# An antibody Fv on the helical face of a Sel1 repeat protein

The target, a Sel1 repeat family protein from Avibacterium paragallinarum: MVLLSFTVLGATPVFSQLNEDLIEQAILSGGEPLQQAFEAADRGEWHKAAKLFPPLAEQGNVGAQFMLAAMFNEGMGVKQDFQQATKWYAKAAEQGLAEAQFSLANAYHEGKGVKTR

The starting Fv: VH: DVQLQESGPSLVKPSQTLSLTCSVTGDSISSDSWSWIRKFPGNRLEYMGYVDENGDAYYNPSLKSRISITRDTSKNQYYLDLNSVTTEDTATYYCANLDLDYWGQGTLVTVSA VL: DIVLTQSPATLSVTPGNSVSLSCRASQSVFIFLHWYQQKSHESPRLLIKYVYSRPSGIPSRFRGRGRGTRFRLSINSVETEDFGMYFCQQSFGRKYTFGGGTKLEIK

Folding the sequences together gives this model.
């Protein structure tokens, strides 16, 4: 089992067993509200997804946080906002989600939605 | 309890239009989005497209020039039209809701000269 | 297009034993991966949604695992009604795609 660390720009995240258990628990514990949010996204109903994901993300669901970040990053159902995308990627990455850690590293590499110094 | 049933011809000649009907019972077609899927000989599945709750259709790009999906809310039916068919369009055609948790029984359509 | 590659193409098993079916995506689909069962002369049936979730009525012997590009469907203690085709399907891309299937047959 390997803990993921983002200290180098562009680094590919390493998949770990703890990370898989994290997302599995998030999907199962999210119940019907999370399923409805994912179904809206699958159907391309982004306006509906934009209403459903934020409360789940605010409650700490890592799957919802990642989806909300991606929606802000691409402007799906919300006005594109790289700062909001990076905020939500960071929250999911802090919980250990490898996809969010990778997306956050890419945002730093490209200077999108992050402070440049 | 949603049920879907495909109907239409089992044999179509090349260059003709394949036309199928899906009859839906147990729910109004206005309350969901509805799909067509086909299964080729050799078990390959292809998602063809769907019609949404507003009656707008969305198509697999590989079929876009030949496919039409429409609906009739008064009959609770939706339709597949596939133009200019060839023998490569021989398949079992299924109707399903968008989430693919309700499927019809499927209907085999053979395209043969 | 996101290509889903299922392996093995055929899996022979004695009832009571357990199996694991593989699905690999050509690019990440995150958790937007679903499993269907299709028995002879029947339509597909949804078994697992979003990698892990069993719809009502699906036995607990079916379990999904994976994320991203590598997914597995496990069937613990295979029963005779489990024989048939199994397909993975992704909903992450703009075009839904299916894997080529794995045939589960009696050994």
């Amino acid at each position: 089992m390997v803990l993921l660390s983002f200290t180098v720009l562009g680094a590919t995240p390493v998949f770990s067993q703890l990370n898989e258990d994290l997302i599995e628990q998030a999907i199962l514990s999210g119940g019907e509200p999370l399923q409805q949010a994912f179904e809206a996204a699958d159907r391309g109903e982004w306006h509906k997804a934009a209403k459903l994901f934020p409360p789940l993300a605010e409650q700490g669901n890592v799957g919802a946080q990642f989806m909300l970040a991606a929606m802000f990053n691409e402007g799906m159902g919300v006005k594109q906002d790289f700062q909001q995308a990076t905020k939500w990627y960071a929250k999911a990455a802090e919980q250990g989600l490898a996809e969010a850690q990778f997306s956050l590293a890419n945002a730093y590499h490209e200077g999108k939605g992050v402070k440049t110094r | 309890d949603v049920q879907l049933q495909e109907s239409g011809p089992s044999l179509v000649k090349p260059s003709q239009t394949l036309s199928l009907t899906c009859s839906v019972t147990g729910d109004s077609i206005s309350s969901d989005s509805w799909s067509w899927i086909r299964k080729f000989p050799g078990n390959r599945l292809e998602y063809m497209g769907y019609v949404d709750e507003n009656g707008d259709a969305y198509y697999n790009p590989s079929l876009k020039s030949r496919i039409s999906i429409t609906r009739d809310t008064s009959k609770n039916q939706y339709y597949l039209d596939l133009n200019s068919v060839t023998t490569e369009d021989t398949a079992t055609y299924y109707c399903a809701n968008l989430d693919l948790d309700y499927w019809g029984q499927g209907t085999l359509v053979t395209v043969s000269a | 297009d996101i290509v889903l590659t299922q392996s093995p193409a055929t899996l022979s098993v004695t009832p009571g034993n357990s199996v694991s079916l593989s699905c690999r995506a050509s690019q990440s689909v995150f958790i937007f991966l679903h499993w269907y069962q299709q028995k002879s002369h029947e339509s597909p049936r949804l078994l697992i949604k979003y990698v892990y979730s069993r719809p009502s009525g699906i036995p607990s012997r079916f379990r999904g695992r994976g994320r991203g590009t590598r997914f597995r469907l496990s069937i613990n203690s295979v029963e005779t009604e489990d024989f048939g085709m199994y397909f993975c399907q992704q909903s992450f891309g703009r075009k839904y795609t299916f894997g080529g299937g794995t045939k589960l047959e009696i050994k």

Binder residues are marked HC (heavy chain) or LC (light chain), and unmarked residues belong to the target. Numbering runs sequentially along each chain, with no antibody scheme applied. All structures were modeled, and every binding outcome is a prediction from those models, not a measurement.

The site was mostly helical. LC CDR-L1 and CDR-L2 covered a hydrophobic patch that included I23, I27, L28, F38, F66 and M67. Around it lay acidic residues, among them E20, E24, E39, D42 and E99, which met polar and basic LC side chains. The HC gathered around R43.

## The D42 edge and the hydrophobic patch

The first candidate carried LC Y96→R. Due to this swap, the predicted interaction was reinforced. The tyrosine in CDR-L3 had only grazed D42, whereas the arginine hydrogen-bonded to its backbone. A salt bridge from HC E53 to R43 was lost, but a long, positive hydrogen-bond donor beside an acidic residue probably outweighed that. This became the running best.

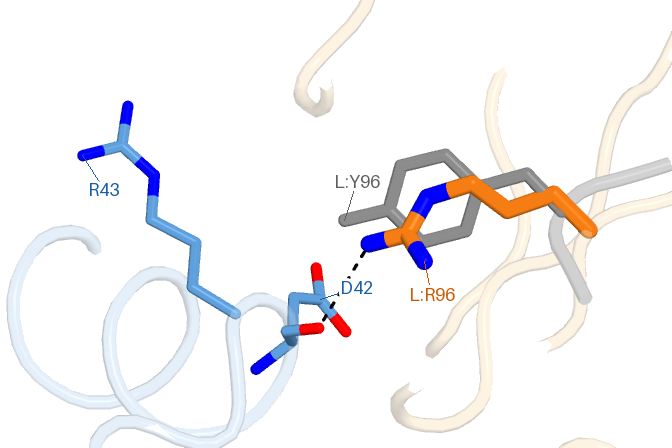
LC Y96→R near D42 and R43, with the old side chain in gray, the new one in orange and target residues in blue. Dashes in these pictures mark polar contacts in a single prediction; the text goes by what most predictions agree on, which may be fewer bonds.

Next came LC S28→R, LC F30→T and LC Y52→K. Binding-wise, the variant was predicted to be severely impaired, and it could not be placed reliably on the target. LC S28 had rested against L9, LC F30 against I23, F66, M67 and E99, and LC Y52 against I23, E24, I27 and L28. Removing two aromatic rings from a largely nonpolar surface was a plausible cause, though the swaps could not be separated.

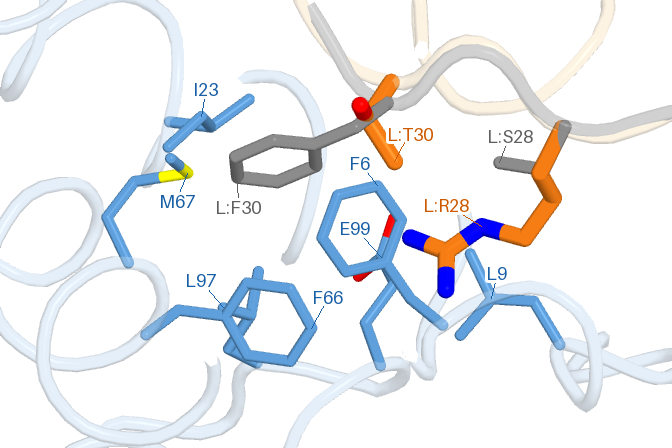
LC F30→T and LC S28→R laid onto the earlier pose, with F6, L9, I23, F66, M67, L97 and E99.

Consider the candidate with LC F32→Y, LC S53→L and LC R94→Y, which worsened predicted binding sharply. LC Y32 kept the phenylalanine's contacts with F38, D42 and M67. LC L53 packed against I27, L28 and Q35, where serine had made little contact, and LC Y94 brushed M1, where arginine had found no steady partner. LC F30 lost I23, but the contacts did not explain so large a drop. The set was discarded.

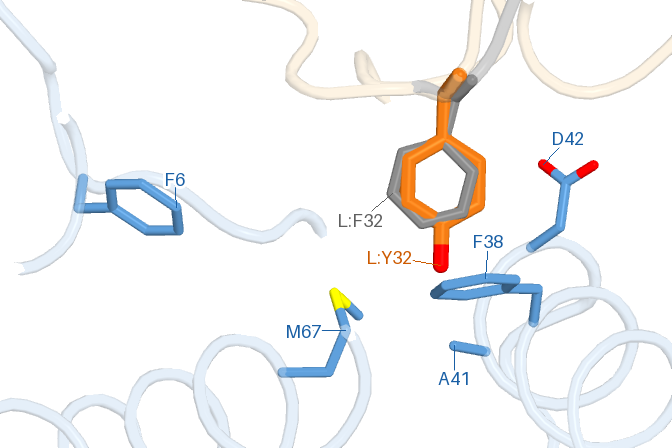
LC F32→Y with F6, F38, A41, D42 and M67.

Then LC Y52→S was tried alone. Against the running best, it lost heavily on predicted affinity and gave no dependable pose. The tyrosine had lain across I23, E24, I27 and L28, a stretch of helix that serine is too short to cover. In this background, the ring appeared to be needed to hold CDR-L2 in place, and it stayed.

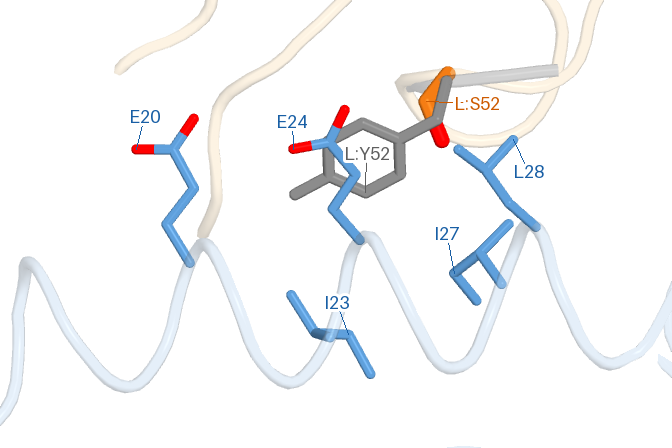
LC Y52→S laid onto the earlier pose, beside E20, I23, E24, I27 and L28.

## CDR-L3, CDR-L2 and the R43 corner

The next swap was LC G93→M, which in silico raised affinity for the target. Glycine had hardly reached A41 and D42, while methionine extended to pack against M76. LC R65 also gained a salt bridge to D21. A flexible, nonpolar side chain probably helped by covering surface that glycine left unused. The candidate became the running best.

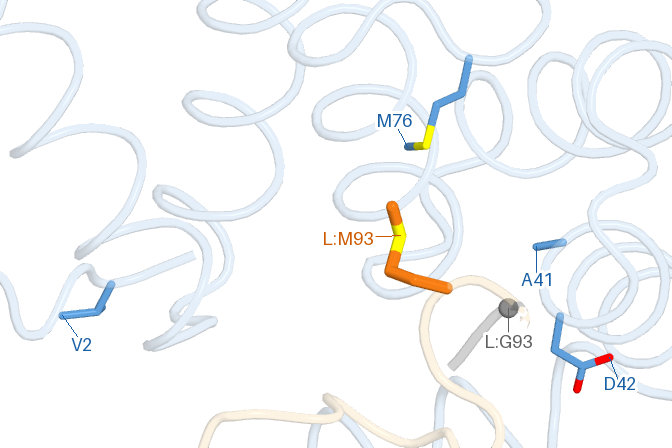
LC G93→M with V2, A41, D42 and M76.

LC Y52→S returned, this time with LC S53→R and LC R94→G. In terms of predicted binding, the trio was an improvement over the running best. LC S52 gave up the ring's packing on I23, E24 and I27 and only skimmed L28. LC R53 replaced a glancing contact at L28 with packing on Q35 and a salt bridge to E39. LC G94 dropped the arginine's hydrogen bond to the G44 backbone and sat lightly by A41 and W46.

The surroundings shifted too. LC F30 gained I27 and F38, and LC I31 gained L28, while LC Y50 lost F38, and the salt bridges from LC K49 to E39 and LC R63 to E24 disappeared. My reading is that CDR-L1 took over part of the hydrophobic patch while LC R53 supplied a new anchor, making the tyrosine dispensable. No single swap could be credited, and all three were carried forward.

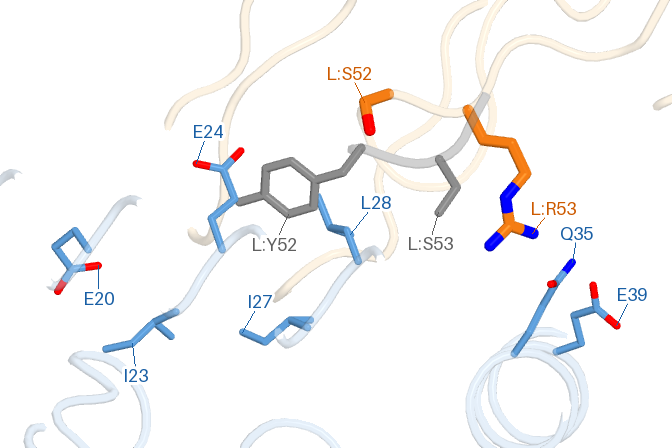
LC Y52→S and LC S53→R with E20, I23, E24, I27, L28, Q35 and E39.

Another candidate combined HC D99→S, LC M93→F and LC R96→F. Due to these swaps, the predicted interaction was badly undermined, with no trustworthy pose. HC D99 had formed a salt bridge with R43, despite sitting near the like-charged D42. LC R96 had held D42 by a salt bridge and a backbone hydrogen bond, and LC M93 had settled among W46, A70, E74 and M76. Erasing both charge pairs while putting a rigid ring in the methionine's place was probably too much, and none was kept.

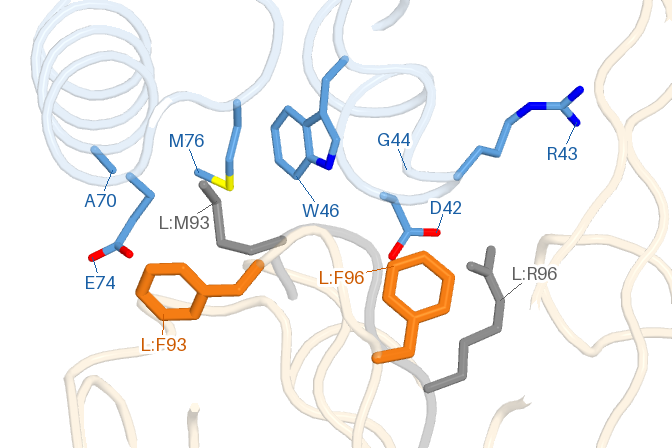
LC M93→F and LC R96→F with D42, R43, G44, W46, A70, E74 and M76.

HC E53→M, HC D99→E and LC I31→L followed. Binding-wise, this variant was impaired in the model. HC M53 turned a like-charge approach to E45 into packing, which looked harmless. However, HC E99 lost the salt bridge to R43 while remaining near D42, and LC L31 kept F38 but let go of I27 and L28. LC M93 gained M71, but LC F32 lost A41 and D42, and LC R65 lost E24. Even conservative swaps apparently disturbed the fit, so the running best stood.

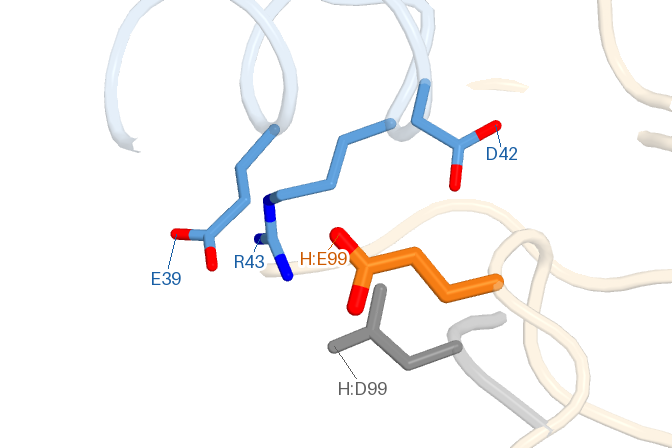
HC D99→E with E39, D42 and R43.

## The surface around F38 and M67

Now take LC S28→A, LC F30→L and LC Y50→H, which together greatly worsened modeled binding. LC A28 made firmer contact with E99 than serine had. But LC F30 had spanned I27, F38, G63, F66, M67, L97 and E99, and leucine retained only F66 and M67. LC H50 scarcely reached E39 and D42, losing the tyrosine's packing and its hydrogen bond to D42. LC M93 picked up M71, while LC R96 lost its salt bridge to D42. The smaller side chains probably left this broad surface underfilled, and the set was dropped.

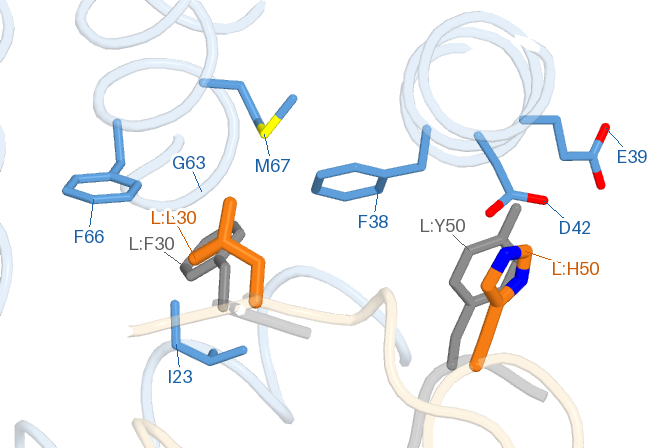
LC F30→L and LC Y50→H with I23, F38, E39, D42, G63, F66 and M67.

The next candidate had only LC F32→K. Against the running best, it lost by a wide margin on computed affinity. Lysine still packed on F38, D42 and M67, though no longer on A41, and it formed a salt bridge with D42. Meanwhile the bridges from LC R96 to D42 and LC R65 to E24 vanished. The lysine seemed merely to displace an existing partner of D42, while bringing a charge to a nonpolar spot better suited to a ring. It was not retained.

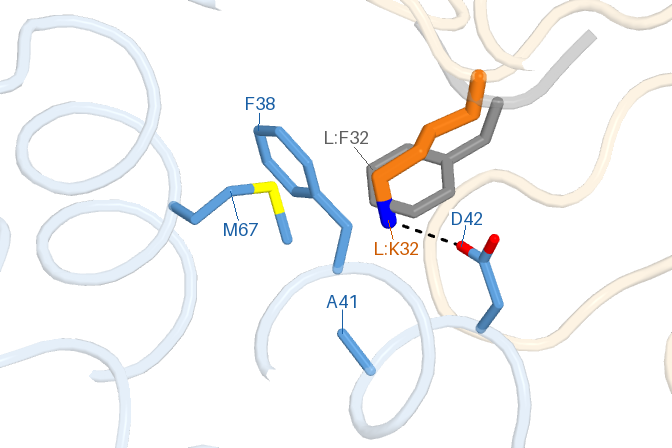
LC F32→K with F38, A41, D42 and M67.

Then came LC G94→S, which lowered affinity in silico. Glycine had made only faint contact with A41 and W46. Serine added a hydrogen bond to the G44 backbone, but LC F92 lost its packing on F66. The loop may have shifted to make that bond and given up a more useful hydrophobic contact, so glycine stayed.

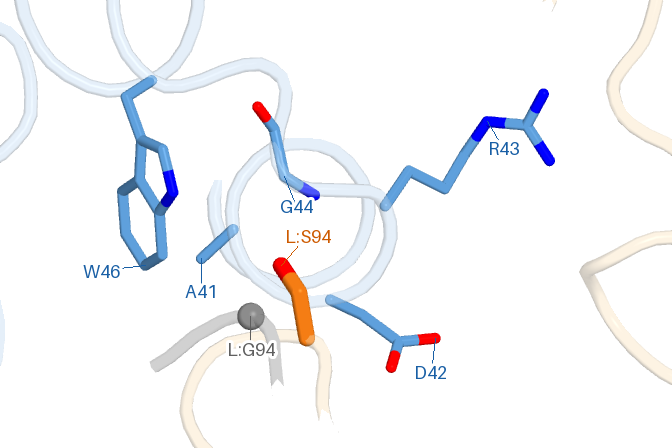
LC G94→S with A41, D42, R43, G44 and W46.

LC S52→G was, in terms of predicted binding, neither a gain nor a loss relative to the running best. Serine's slight contact with L28 disappeared, as did a salt bridge from LC R67 to E20. Neither seemed to contribute much in this arrangement, and the running best was unchanged.

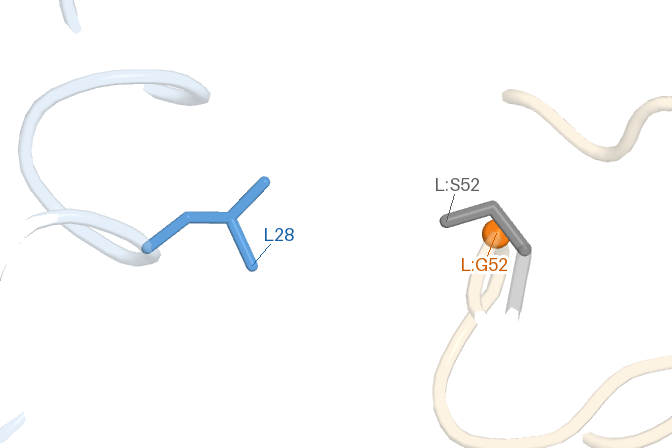
LC S52→G beside L28.

Another candidate brought together HC L98→W, LC S28→N and LC F30→M. Due to the three swaps, the modeled interaction was severely undermined, and no convincing pose emerged. HC L98 had packed on R43, LC S28 had just reached E99, and LC F30 had covered the patch from I27 across to L97. Tryptophan may have crowded R43, or methionine may have been a poor substitute for the flat ring. The set was discarded without settling which.

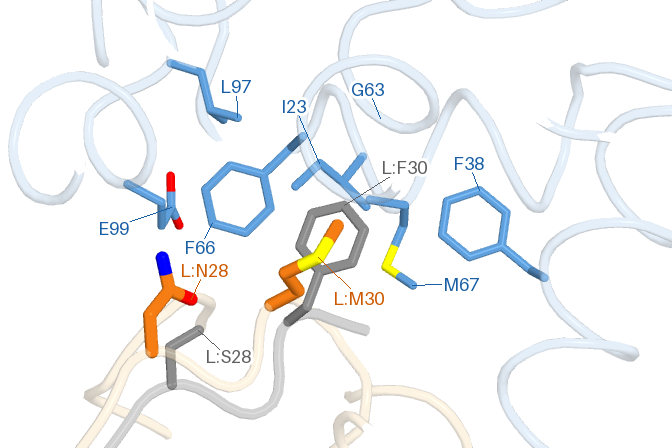
LC F30→M and LC S28→N with I23, F38, G63, F66, M67, L97 and E99.

LC F32→Y was then tried by itself. Binding-wise, the variant was predicted to be improved. Tyrosine kept the packing on F38, D42 and M67 and added a hydrogen bond to the F38 backbone. That apparently outweighed losing A41, along with the contacts from LC I31 to I27 and LC R65 to E24. The same swap had made no such bond in the earlier trio, whose poor result may have come from its companions or its different background. This became the running best.

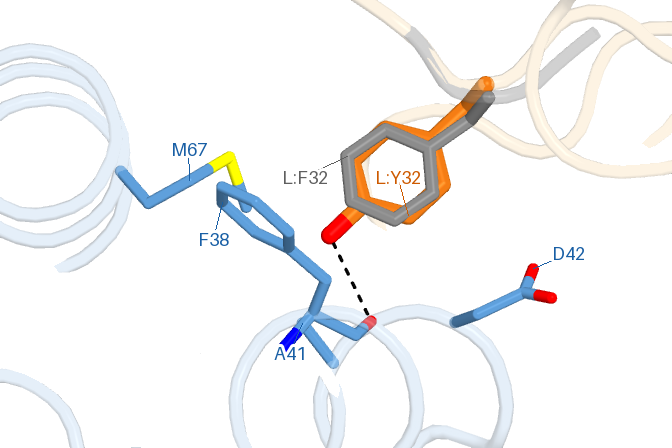
LC F32→Y with F38, A41, D42 and M67.

## Around F66, W46 and L28

Consider LC V51→H, LC S91→H and LC F92→K, which worsened predicted binding drastically and left the pose uncertain. LC V51 had been only marginally in contact with E24, but LC S91 had hydrogen-bonded to D42 and LC F92 had packed on F66. A bulky histidine in the crowded area around D42 and a charge against F66 were both plausible causes. None of the swaps went forward.

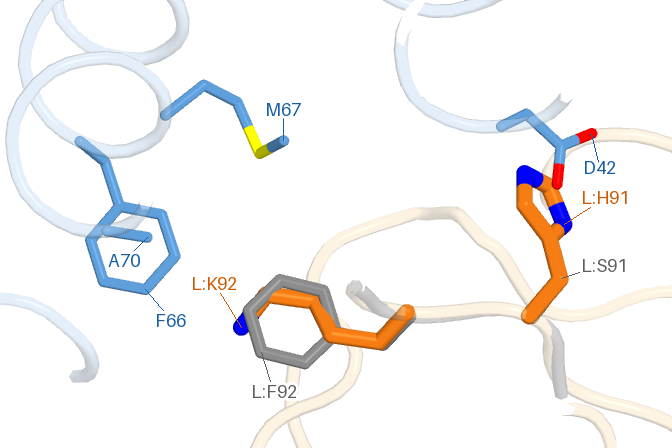
LC F92→K and LC S91→H laid onto the earlier pose, with D42, F66, M67 and A70.

The next swap was LC G94→E. Against the running best, it lost badly on predicted affinity, with no reliable placement on the target. Glycine had only brushed W46, so little direct contact was at stake. Glutamate may have been repelled by the acidic surface nearby or distorted the loop. Size alone was an incomplete explanation, since earlier designs had accommodated arginine here. Glycine was kept.

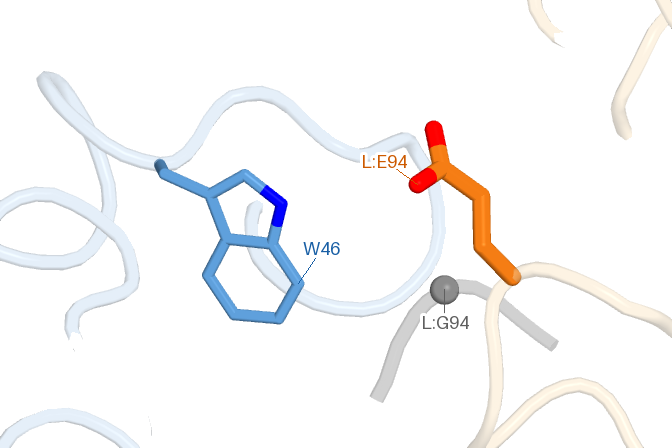
LC G94→E laid onto the earlier pose, beside W46.

LC F92→R, tried alone, lowered affinity steeply in silico and also yielded no credible pose. It replaced the ring resting on F66 with a charged group. Together with the earlier lysine variant, this suggested that a positive charge did not suit this nonpolar spot, however acidic the wider site was. The phenylalanine stayed.

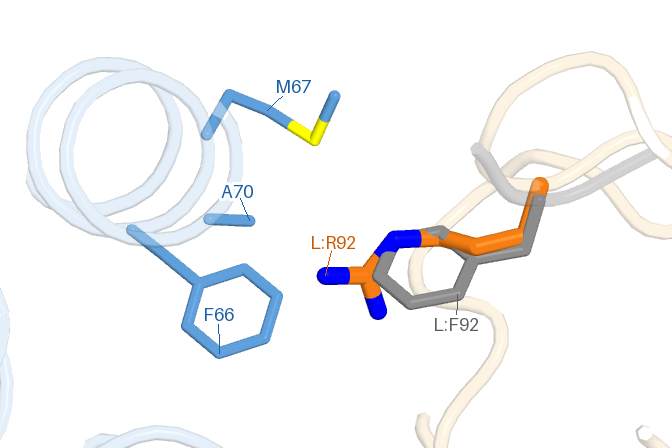
LC F92→R laid onto the earlier pose, with F66, M67 and A70.

In terms of predicted binding, LC S52→R was about level with the running best. Arginine packed on L28, which serine had only skimmed, and formed a salt bridge with E24. At the rim of the interface, those gains may have been offset by the cost of desolvating and ordering a long side chain. The swap was not adopted.

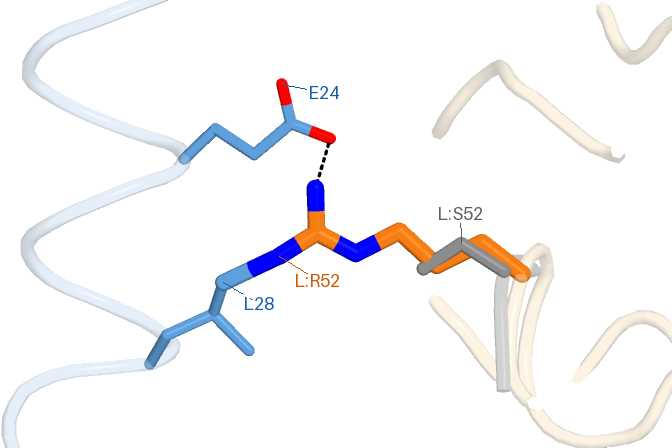
LC S52→R with E24 and L28.

## The whole interface

The best design overall: VH: DVQLQESGPSLVKPSQTLSLTCSVTGDSISSDSWSWIRKFPGNRLEYMGYVDENGDAYYNPSLKSRISITRDTSKNQYYLDLNSVTTEDTATYYCANLDLDYWGQGTLVTVSA VL: DIVLTQSPATLSVTPGNSVSLSCRASQSVFIYLHWYQQKSHESPRLLIKYVSRRPSGIPSRFRGRGRGTRFRLSINSVETEDFGMYFCQQSFMGKRTFGGGTKLEIK

It carried LC F32→Y, LC Y52→S, LC S53→R, LC G93→M, LC R94→G and LC Y96→R, with the HC unchanged. Its predicted binding was far better than that of the starting Fv, and its interface was modeled with confidence.

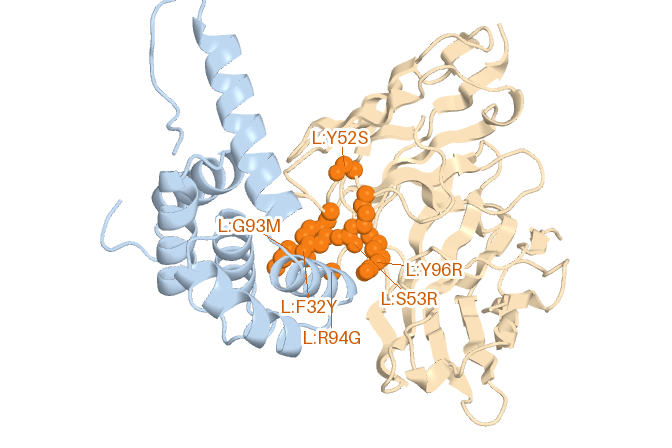
The whole final complex, with the target in pale blue, the binder in pale orange and side chains that differ from the start as orange spheres.

The predictions favored aromatic coverage of the hydrophobic patch: LC F30 across I27, F38, F66, M67 and L97, LC F92 on F66, and LC Y32 on F38 and M67, with a hydrogen bond to the F38 backbone. LC I31 filled in over L28 and F38. A flexible, nonpolar LC M93 suited the area formed by W46, A70, M71, E74 and M76, with glycine next to it at LC 94.

On the charged side, the favored design surrounded D42 with LC R96, LC Y50 and LC S91, and paired E39 with LC R53 and E99 with LC R67. R43 was held by HC D32 and HC D99, with HC L98 packed against it. Once CDR-L2 had been reworked, LC 52 tolerated serine, glycine or arginine.

The predictions argued against positive charges at LC 32 or LC 92, and against serine or glutamate at LC 94. Replacing LC F30, LC Y50 or HC D99 also looked risky, though those swaps were only tested in combinations. An added salt bridge or hydrogen bond was no guarantee of better predicted binding, particularly when it came at the cost of an existing contact.